Scientist: This site on the CRISPR protein Cmr5 is mostly helical and rich in carboxylates, which give up their water reluctantly. How can an antibody Fv compensate them while covering the nonpolar patches nearby?

The target is MKTIEQELAKQVYDRVETFAEAHPVKDCPERKKYGGLAHKLPILVRTAGLAEALAFAQSRKKDEHRDKMLDDLAQALGKTDRNALADASRRAGLQEYVRLTRRTMLALKWFKRFAQSVLEVEATDEGDERGGS

The starting Fv, numbered sequentially along each chain, is VH: QVQLVQSGAEVKKPGSSVKVSCKAFGGTFSNRRLSWVRQAPGQGLEWMGRISPRFGFTNYAQKFQGRVTLIADKSTNTAYMELSSLRSEDTAVYYCAGPLSSYSPTADAIWGQGTMVTVSS VL: DIQMTQSPSSLSASVGDRVTITCRASQGVSKGAAWYQQKPEKAPKSLIYAASYLWSGVPSRFSGSGSGTDFTLTISSLQPEDFATYYCQQRFAPNNTFGGGTKVEIK

This is the structural model for those sequences.
């Protein structure tokens, strides 16, 4: 029987590898957008809370690759898409909100790790802050 | 370039199991995805599953869930596909496929030569 | 399961023709599409990954395009060695899926 963390690692790994396969060029804008959000989103959740972090990530300039990262996160957490995850975060009672936040942070730990090891995107790479590609 | 070499043809009876091997030469892909695909005579390609040896993750097509087991042996650079409870409909050529190298895209770039498995009573 | 609907199922063409084969996914697969060529009695040969990237050694007359649900393989000038069956595949979902194939025959 696998732990929750082990299962999340599998779900996240499969999705990050699938993204890498679809965007195979090292240092391409697509990887930087996806991977950049993977590096930044844990910081946003920690400082602003889950609901606000998800709202902020979706309010930025629309980018299909950042949206794909958010959809991948949602699906790893058992939600249909990024909108369903954001809706869940806004409507959850206290116990559910805490649980969802903890699971999201566990999933984001794996997204960050695989953004670095699979996509080869470092925390200092510009994806969505200044380069705007 | 990596080459994938599969085990030889097999004739099996219904109800038995088959284990097809796929060995990589000219490089290693021990932490990369490897796919198994079959093709019944006169039919199209059918995806069976994928193994990602780095974490030991497997994904199986729903049709084969419960009958197929994918194994990777990193020490011998060899993958195996085991299919149980064989039926005549499982008569097909079985292929393994994988990436060119540890550093190439994970998409299936190279294919084994195929292993004919015939299931007959 | 994501269905890949490939069309046409067969076509006849002459050497030098421009050939276009299409694939439609039942739901979005981003750029997670691949194309394969297969000749009788042979293993498939990988042509294109990530919708539009050619594998090393694949002639430049082959090209792929598309994203989301609609994908196209184009052969700009058909050569005698291109008569084969072509398959698309989505590699986006955990459960990969092939199209039904397109047989390209000499006219």
């Amino acid at each position: 029987m696998k732990t929750i963390e082990q299962e999340l690692a599998k779900q996240v790994y499969d999705r990050v590898e699938t993204f890498a396969e679809a965007h195979p060029v090292k240092d391409c804008p697509e990887r930087k957008k996806y991977g950049g959000l993977a590096h930044k989103l844990p910081i946003l959740v920690r400082t602003a809370g889950l609901a606000e972090a998800l709202a902020f990530a979706q309010s930025r300039k629309k980018d299909e690759h950042r949206d794909k990262m958010l959809d991948d996160l949602a699906q790893a957490l058992g939600k249909t898409d990024r909108n369903a995850l954001a809706d869940a975060s806004r409507r959850a009672g206290l116990q559910e909100y805490v649980r969802l936040t903890r699971r999201t942070m566990l999933a984001l730990k794996w997204f960050k790790r695989f953004a670095q090891s699979v996509l080869e995107v470092e925390a200092t790479d510009e994806g969505d802050e200044r380069g705007g590609s | 370039q990596v080459q994938l070499v599969q085990s030889g043809a097999e004739v099996k009876k219904p109800g038995s199991s088959v284990k097809v091997s796929c060995k990589a030469f000219g490089g290693t892909f021990s932490n990369r995805r490897l796919s198994w695909v079959r093709q019944a005579p006169g039919q199209g390609l059918e995806w069976m599953g994928r193994i990602s040896p780095r974490f030991g993750f497997t994904n199986y097509a729903q049709k084969f869930q419960g009958r197929v087991t994918l194994i990777a042996d990193k020490s011998t650079n060899t993958a195996y596909m085991e299919l149980s409870s064989l039926r005549s409909e499982d008569t097909a050529v079985y292929y393994c496929a994988g990436p060119l190298s540890s550093y190439s895209p994970t998409a299936d770039a190279i294919w084994g030569q195929g292993t004919m498995v015939t299931v007959s009573s | 399961d994501i269905q890949m609907t490939q069309s046409p199922s067969s076509l006849s063409a002459s050497v030098g023709d421009r050939v276009t084969i299409t694939c439609r996914a039942s739901q979005g697969v981003s750029k997670g599409a691949a194309w394969y060529q297969q000749k009788p009695e042979k293993a498939p040969k990988s042509l294109i990954y990530a919708a539009s990237y050619l594998w090393s050694g694949v002639p430049s007359r082959f090209s792929g395009s598309g994203s989301g649900t609609d994908f196209t393989l184009t052969i700009s000038s058909l050569q005698p060695e291109d008569f084969a069956t072509y398959y698309c595949q989505q590699r986006f979902a955990p459960n990969n899926t092939f199209g039904g194939g397109t047989k390209v025959e000499i006219k």

Colleague: All structures and binding effects here are computed, not measured. Each round is compared with the reference, the best design so far.

Scientist: How does heavy-chain T106R, in CDR-H3, look for binding?

Colleague: Unremarkable, with predicted binding unchanged. Threonine hydrogen-bonds to target E21. Arginine instead forms a salt bridge with E17 and reaches V118, but approaches the target's positive R31, so gains and costs may cancel.

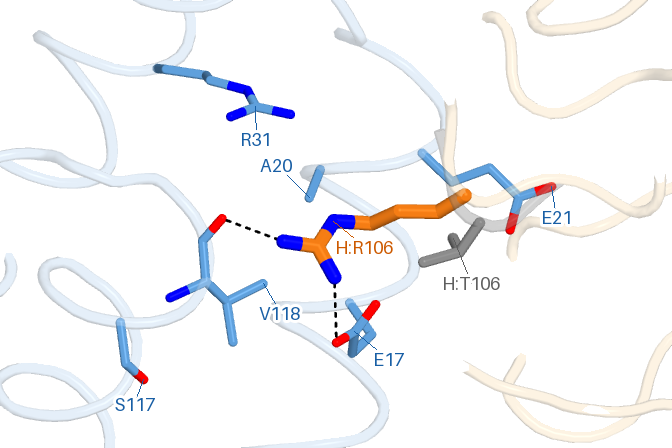
Heavy-chain T106R near target E17, E21, R31 and V118, with the old side chain gray, the new orange and the target blue. Each close-up shows one of several predicted models, with close polar atoms joined by dashes; the discussion ignores those that don't recur across predictions.

Scientist: Would you expect heavy-chain F57R, N59Q and A107H to loosen the hold?

Colleague: Yes, greatly, in the prediction. In CDR-H2, F57 rests against target A9, K10 and Y13, and N59 grazes K10 and D14; in CDR-H3, A107 meets E21. The variant has no reliable placement, and the blame cannot be divided.

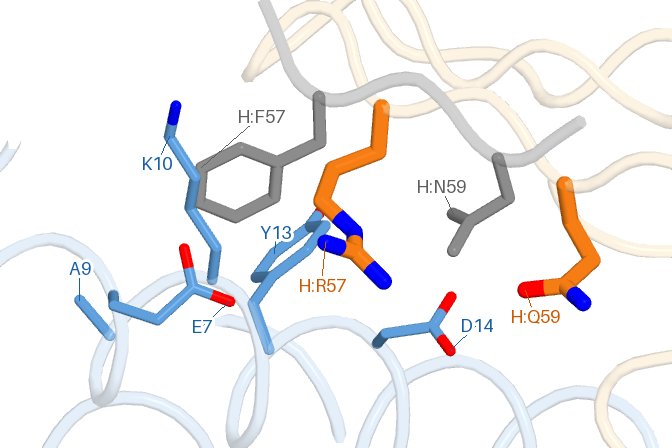
Heavy-chain F57R and N59Q near target A9, K10, Y13 and D14.

Scientist: Does heavy-chain R50Y, in CDR-H2, weaken binding?

Colleague: No, predicted binding looks unaffected. Both side chains only brush target D14, so the charge apparently contributes little in this setting.

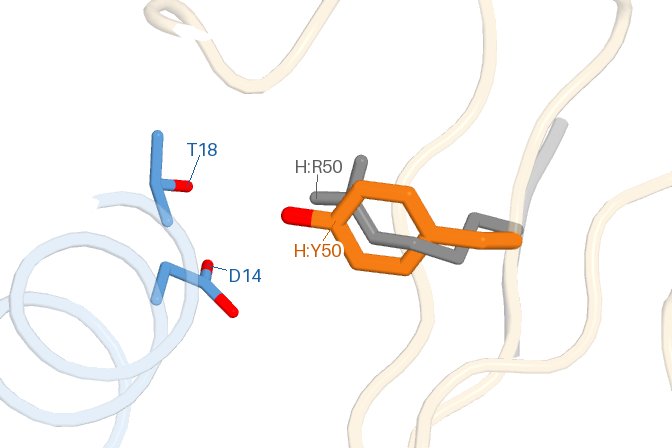
Heavy-chain R50Y near target D14 and T18.

Scientist: What about heavy-chain T106K?

Colleague: Poor; predicted binding deteriorates. The hydrogen bond to target E21 disappears and lysine, unlike arginine, finds no lasting replacement. Positive charge alone seems insufficient.

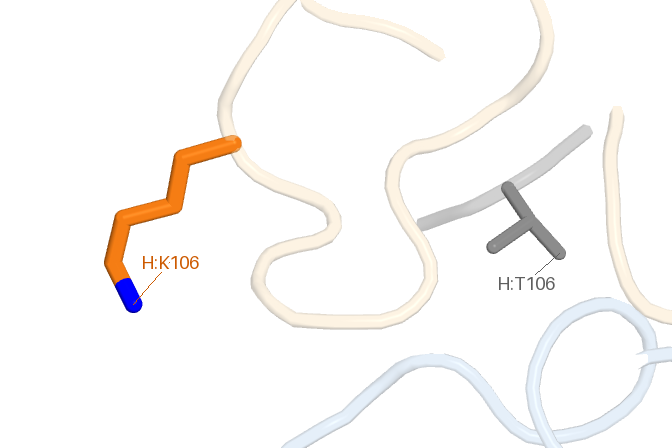
Heavy-chain T106K, with the old binder laid onto the new pose and no target residue close enough to draw.

Scientist: Would heavy-chain F55S and F57G, with light-chain A50I, loosen the hold?

Colleague: Yes, the modelled hold is far looser, with no dependable pose. The phenylalanines cover target Y13 and its surroundings, while A50, in CDR-L2, meets A22 and P24. Removing the rings plausibly costs nonpolar burial, though the bulkier isoleucine could also interfere.

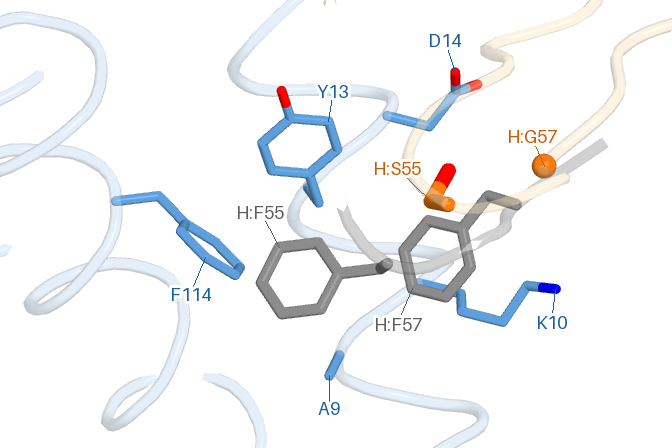
Heavy-chain F55S and F57G near target K10, Y13 and F114.

Scientist: Does light-chain Y49A, in the framework, weaken binding?

Colleague: No, computed binding is about the same. The ring's contact with target P24 goes, while the heavy-chain T58 backbone gains a hydrogen bond to K10. The ring appears dispensable here.

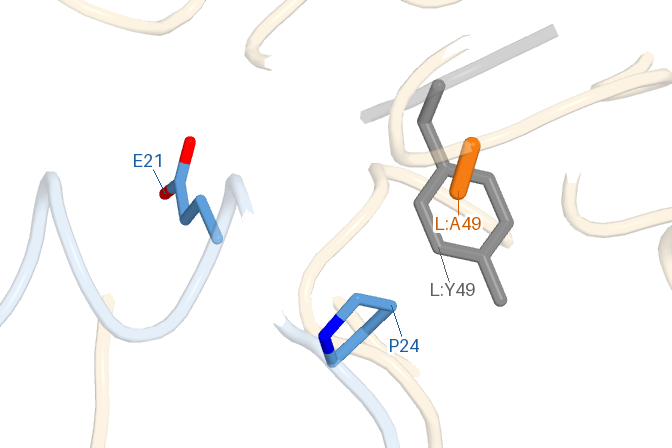
Light-chain Y49A near target E21 and P24.

Scientist: How do heavy-chain R33T and S52M, with light-chain Y53F, look?

Colleague: Very poor; predicted binding collapses. R33, in CDR-H1, bonds to target T18, E21 and the D14 backbone; S52 touches Y13, and Y53 lies against P24 and V25. Losing arginine's network might matter, but the variant's pose is too uncertain to tell.

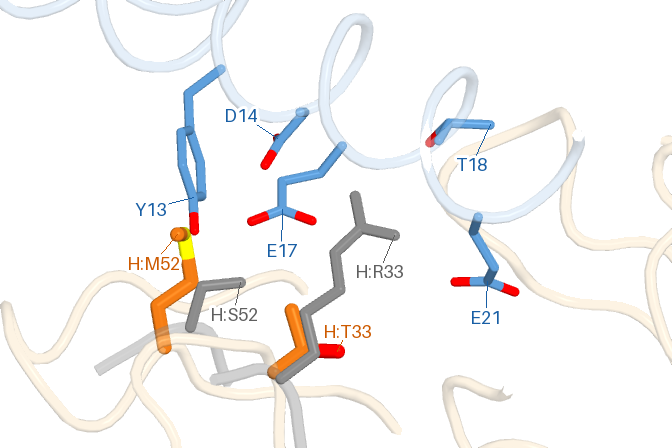
Heavy-chain R33T and S52M, laid onto the earlier pose, near target Y13, D14, T18 and E21.

Scientist: Would you expect light-chain F92Y, in CDR-L3, to loosen the hold?

Colleague: No, it tightens the predicted hold and becomes the reference. The ring still leans on target K68, and a backbone hydrogen bond to that residue appears. The pose shifts, shedding some CDR-L2 contacts while heavy-chain Y103 bonds to E17, so the benefit may extend beyond the added hydroxyl.

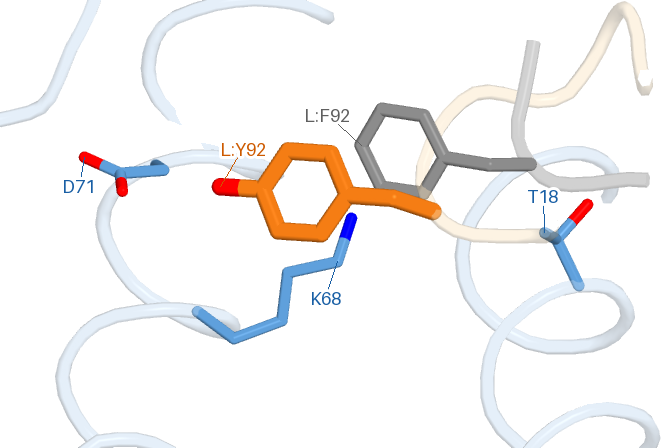
Light-chain F92Y near target T18, K68 and D71.

Scientist: Do heavy-chain F57L and T58D, with light-chain A50L, weaken binding?

Colleague: Yes, severely, by prediction, leaving no trustworthy pose. In the reference, F57 covers target A9, K10 and Y13, the T58 backbone bonds to K10, and A50 skims A22 and H23. Leucine may replace the flat ring poorly, but that change is not isolated.

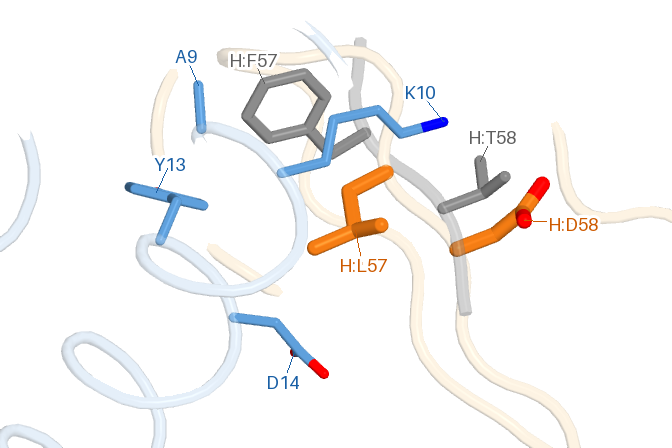
Heavy-chain F57L and T58D near target A9, K10, Y13 and D14.

Scientist: How do heavy-chain N31L, R33S and S52I look?

Colleague: Promising: predicted binding improves, and this becomes the reference. N31 hardly reaches the target, and leucine makes no stable contact. Serine keeps a hydrogen bond to target E21, while isoleucine lies against Y13 without the old hydrogen bond. Heavy-chain R50 now bonds to D14 and T18, apparently inheriting the role of R33. The credit belongs to the combination.

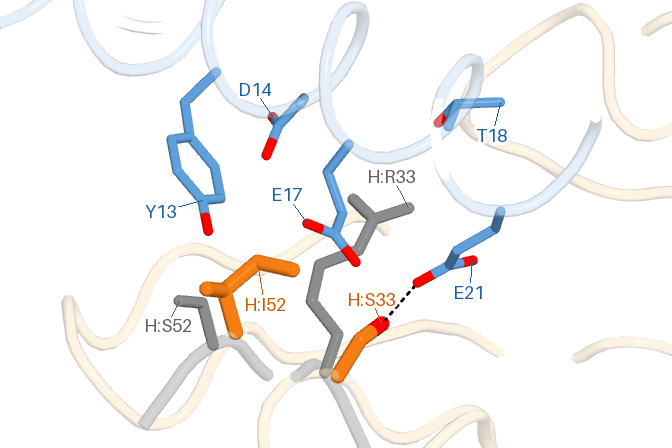
Heavy-chain R33S and S52I near target Y13, D14, T18 and E21.

Scientist: Would heavy-chain S33T and R50L, with light-chain Y49G, loosen the hold?

Colleague: Yes, the expected hold loosens sharply, and no credible pose emerges. S33 bonds to target E21, and Y49 covers P24 and V25. Leucine cannot reproduce the salt bridge R50 now makes with D14, a plausible but unproven cause.

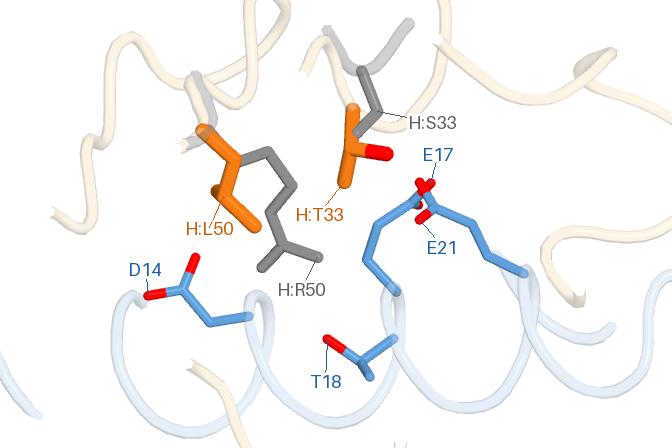
Heavy-chain S33T and R50L, laid onto the earlier pose, near target D14, T18 and E21.

Scientist: Do heavy-chain F55Y and N59K, with light-chain Y53L, weaken binding?

Colleague: Yes, predicted binding falls a long way. Position 55 still meets target Y13, but lysine loses asparagine's hydrogen bond to D14, and leucine loses tyrosine's to E30. Those losses may explain it; even a positive side chain needs suitable geometry to engage a carboxylate.

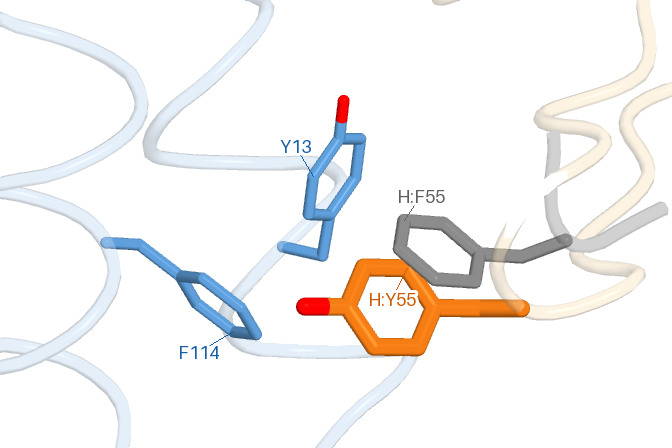
Heavy-chain F55Y near target Y13 and F114.

Scientist: How does heavy-chain T58I look?

Colleague: Unremarkable; modelled binding holds level. The hydrogen bond to target K10 comes from the backbone and survives, which probably explains the tolerance.

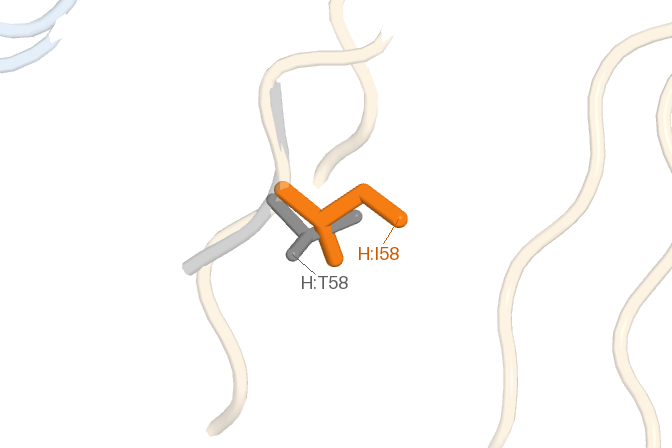
Heavy-chain T58I, with no target residue close enough to draw.

Scientist: Would you expect light-chain Y92L to loosen the hold?

Colleague: Yes, the predicted loss is large. In this reference, tyrosine engages target K68 and hydrogen-bonds to D71. Leucine abandons both for T18, the pose shifts, and heavy-chain bonds to E21 and T18 break. The polar-tipped ring seems to help position the whole Fv.

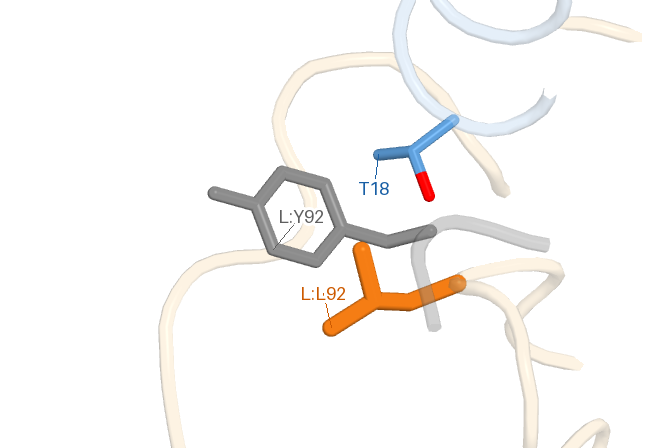
Light-chain Y92L near target T18, with the old binder laid onto the new pose.

Scientist: Does heavy-chain F57E weaken binding?

Colleague: Yes, it is predicted to weaken greatly. Glutamate still touches target K10 and bonds to Q11, but leaves Y13 and sits near the negative E7 and D14. The neighbouring backbone bond to K10 also goes. Repulsion and lost aromatic contact probably both contribute.

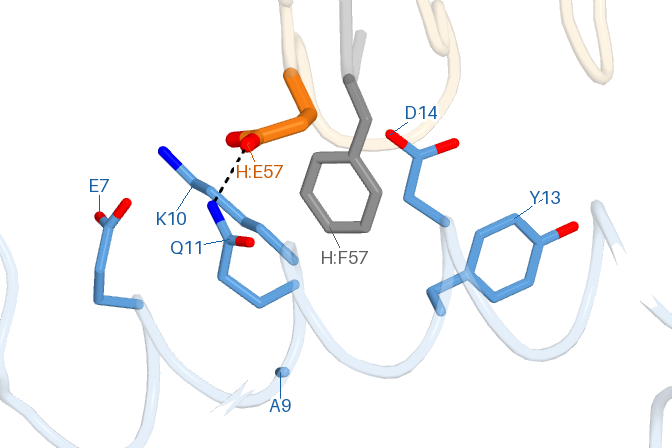
Heavy-chain F57E near target E7, K10, Q11, Y13 and D14.

Scientist: How does heavy-chain S33I look alongside light-chain S30A and Y92G?

Colleague: Very poor; computed binding drops steeply. Isoleucine touches target E21 without serine's hydrogen bond, and alanine, in CDR-L1, gives up the bond to E64 for contact with K68. Glycine keeps the backbone bond to K68 but loses the ring contact and D71. Every change removes a carboxylate's partner, so all may share the cost.

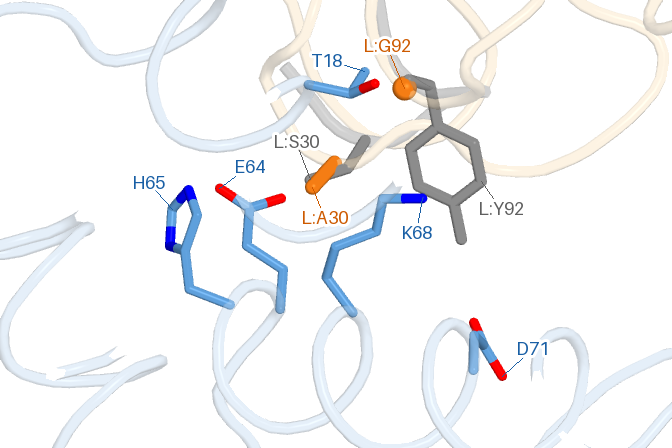
Light-chain S30A and Y92G near target E64, K68 and D71.

Scientist: Would light-chain G32N, in CDR-L1, loosen the hold?

Colleague: No, the predicted hold tightens, making this the reference. Glycine has no persistent contact, whereas asparagine rests against target A22 and hydrogen-bonds to H23. Light-chain R91 also settles against E21. The small amide seems to fill unused space.

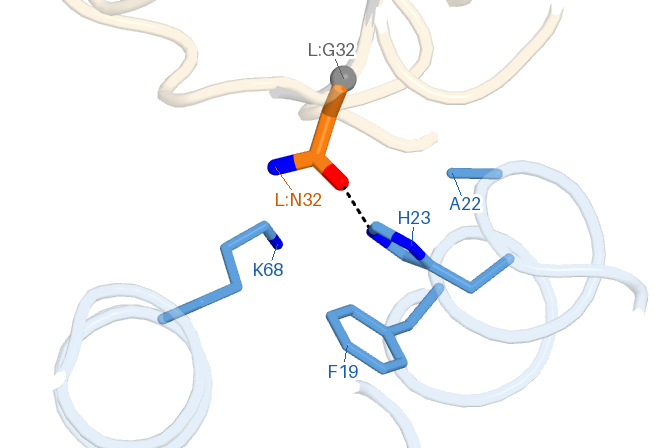
Light-chain G32N near target A22 and H23.

Scientist: Which design is best overall?

Colleague: That one, combining heavy-chain N31L, R33S and S52I with light-chain G32N and F92Y. Its interface is confidently modelled, and its predicted binding far exceeds that of the starting design.

Its sequence is VH: QVQLVQSGAEVKKPGSSVKVSCKAFGGTFSLRSLSWVRQAPGQGLEWMGRIIPRFGFTNYAQKFQGRVTLIADKSTNTAYMELSSLRSEDTAVYYCAGPLSSYSPTADAIWGQGTMVTVSS VL: DIQMTQSPSSLSASVGDRVTITCRASQGVSKNAAWYQQKPEKAPKSLIYAASYLWSGVPSRFSGSGSGTDFTLTISSLQPEDFATYYCQQRYAPNNTFGGGTKVEIK

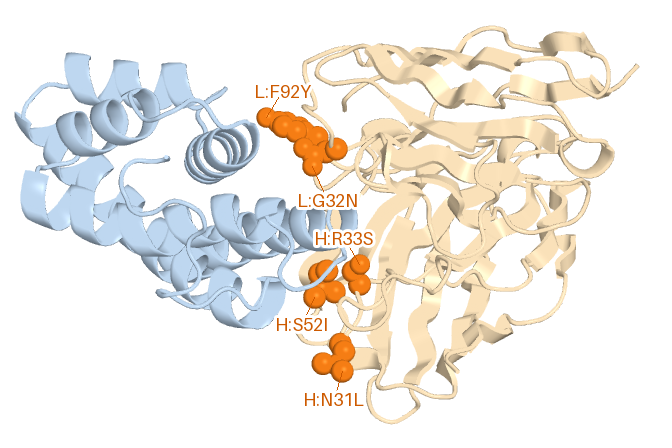
The final complex, with the target pale blue, the binder pale orange and the changed side chains as orange spheres.

Scientist: So what does this target want?

Colleague: The predictions favor nonpolar cover around target Y13, from heavy-chain I52, F55 and F57, beside well-placed partners for the carboxylates. Heavy-chain R50 and N59 serve D14, while heavy-chain S33 and R50 join light-chain R91 at E21. The light chain does best with tyrosine at 92 for target K68 and D71, and asparagine at 32 for A22 and H23. Its S30 and Y53 bond to target E64 and E30, though neither is tested alone.

The predictions disfavor negative charge at heavy-chain 57, losing the ring at light-chain 92, swapping carboxylate partners for nonpolar side chains, and adding positive charge that finds no partner.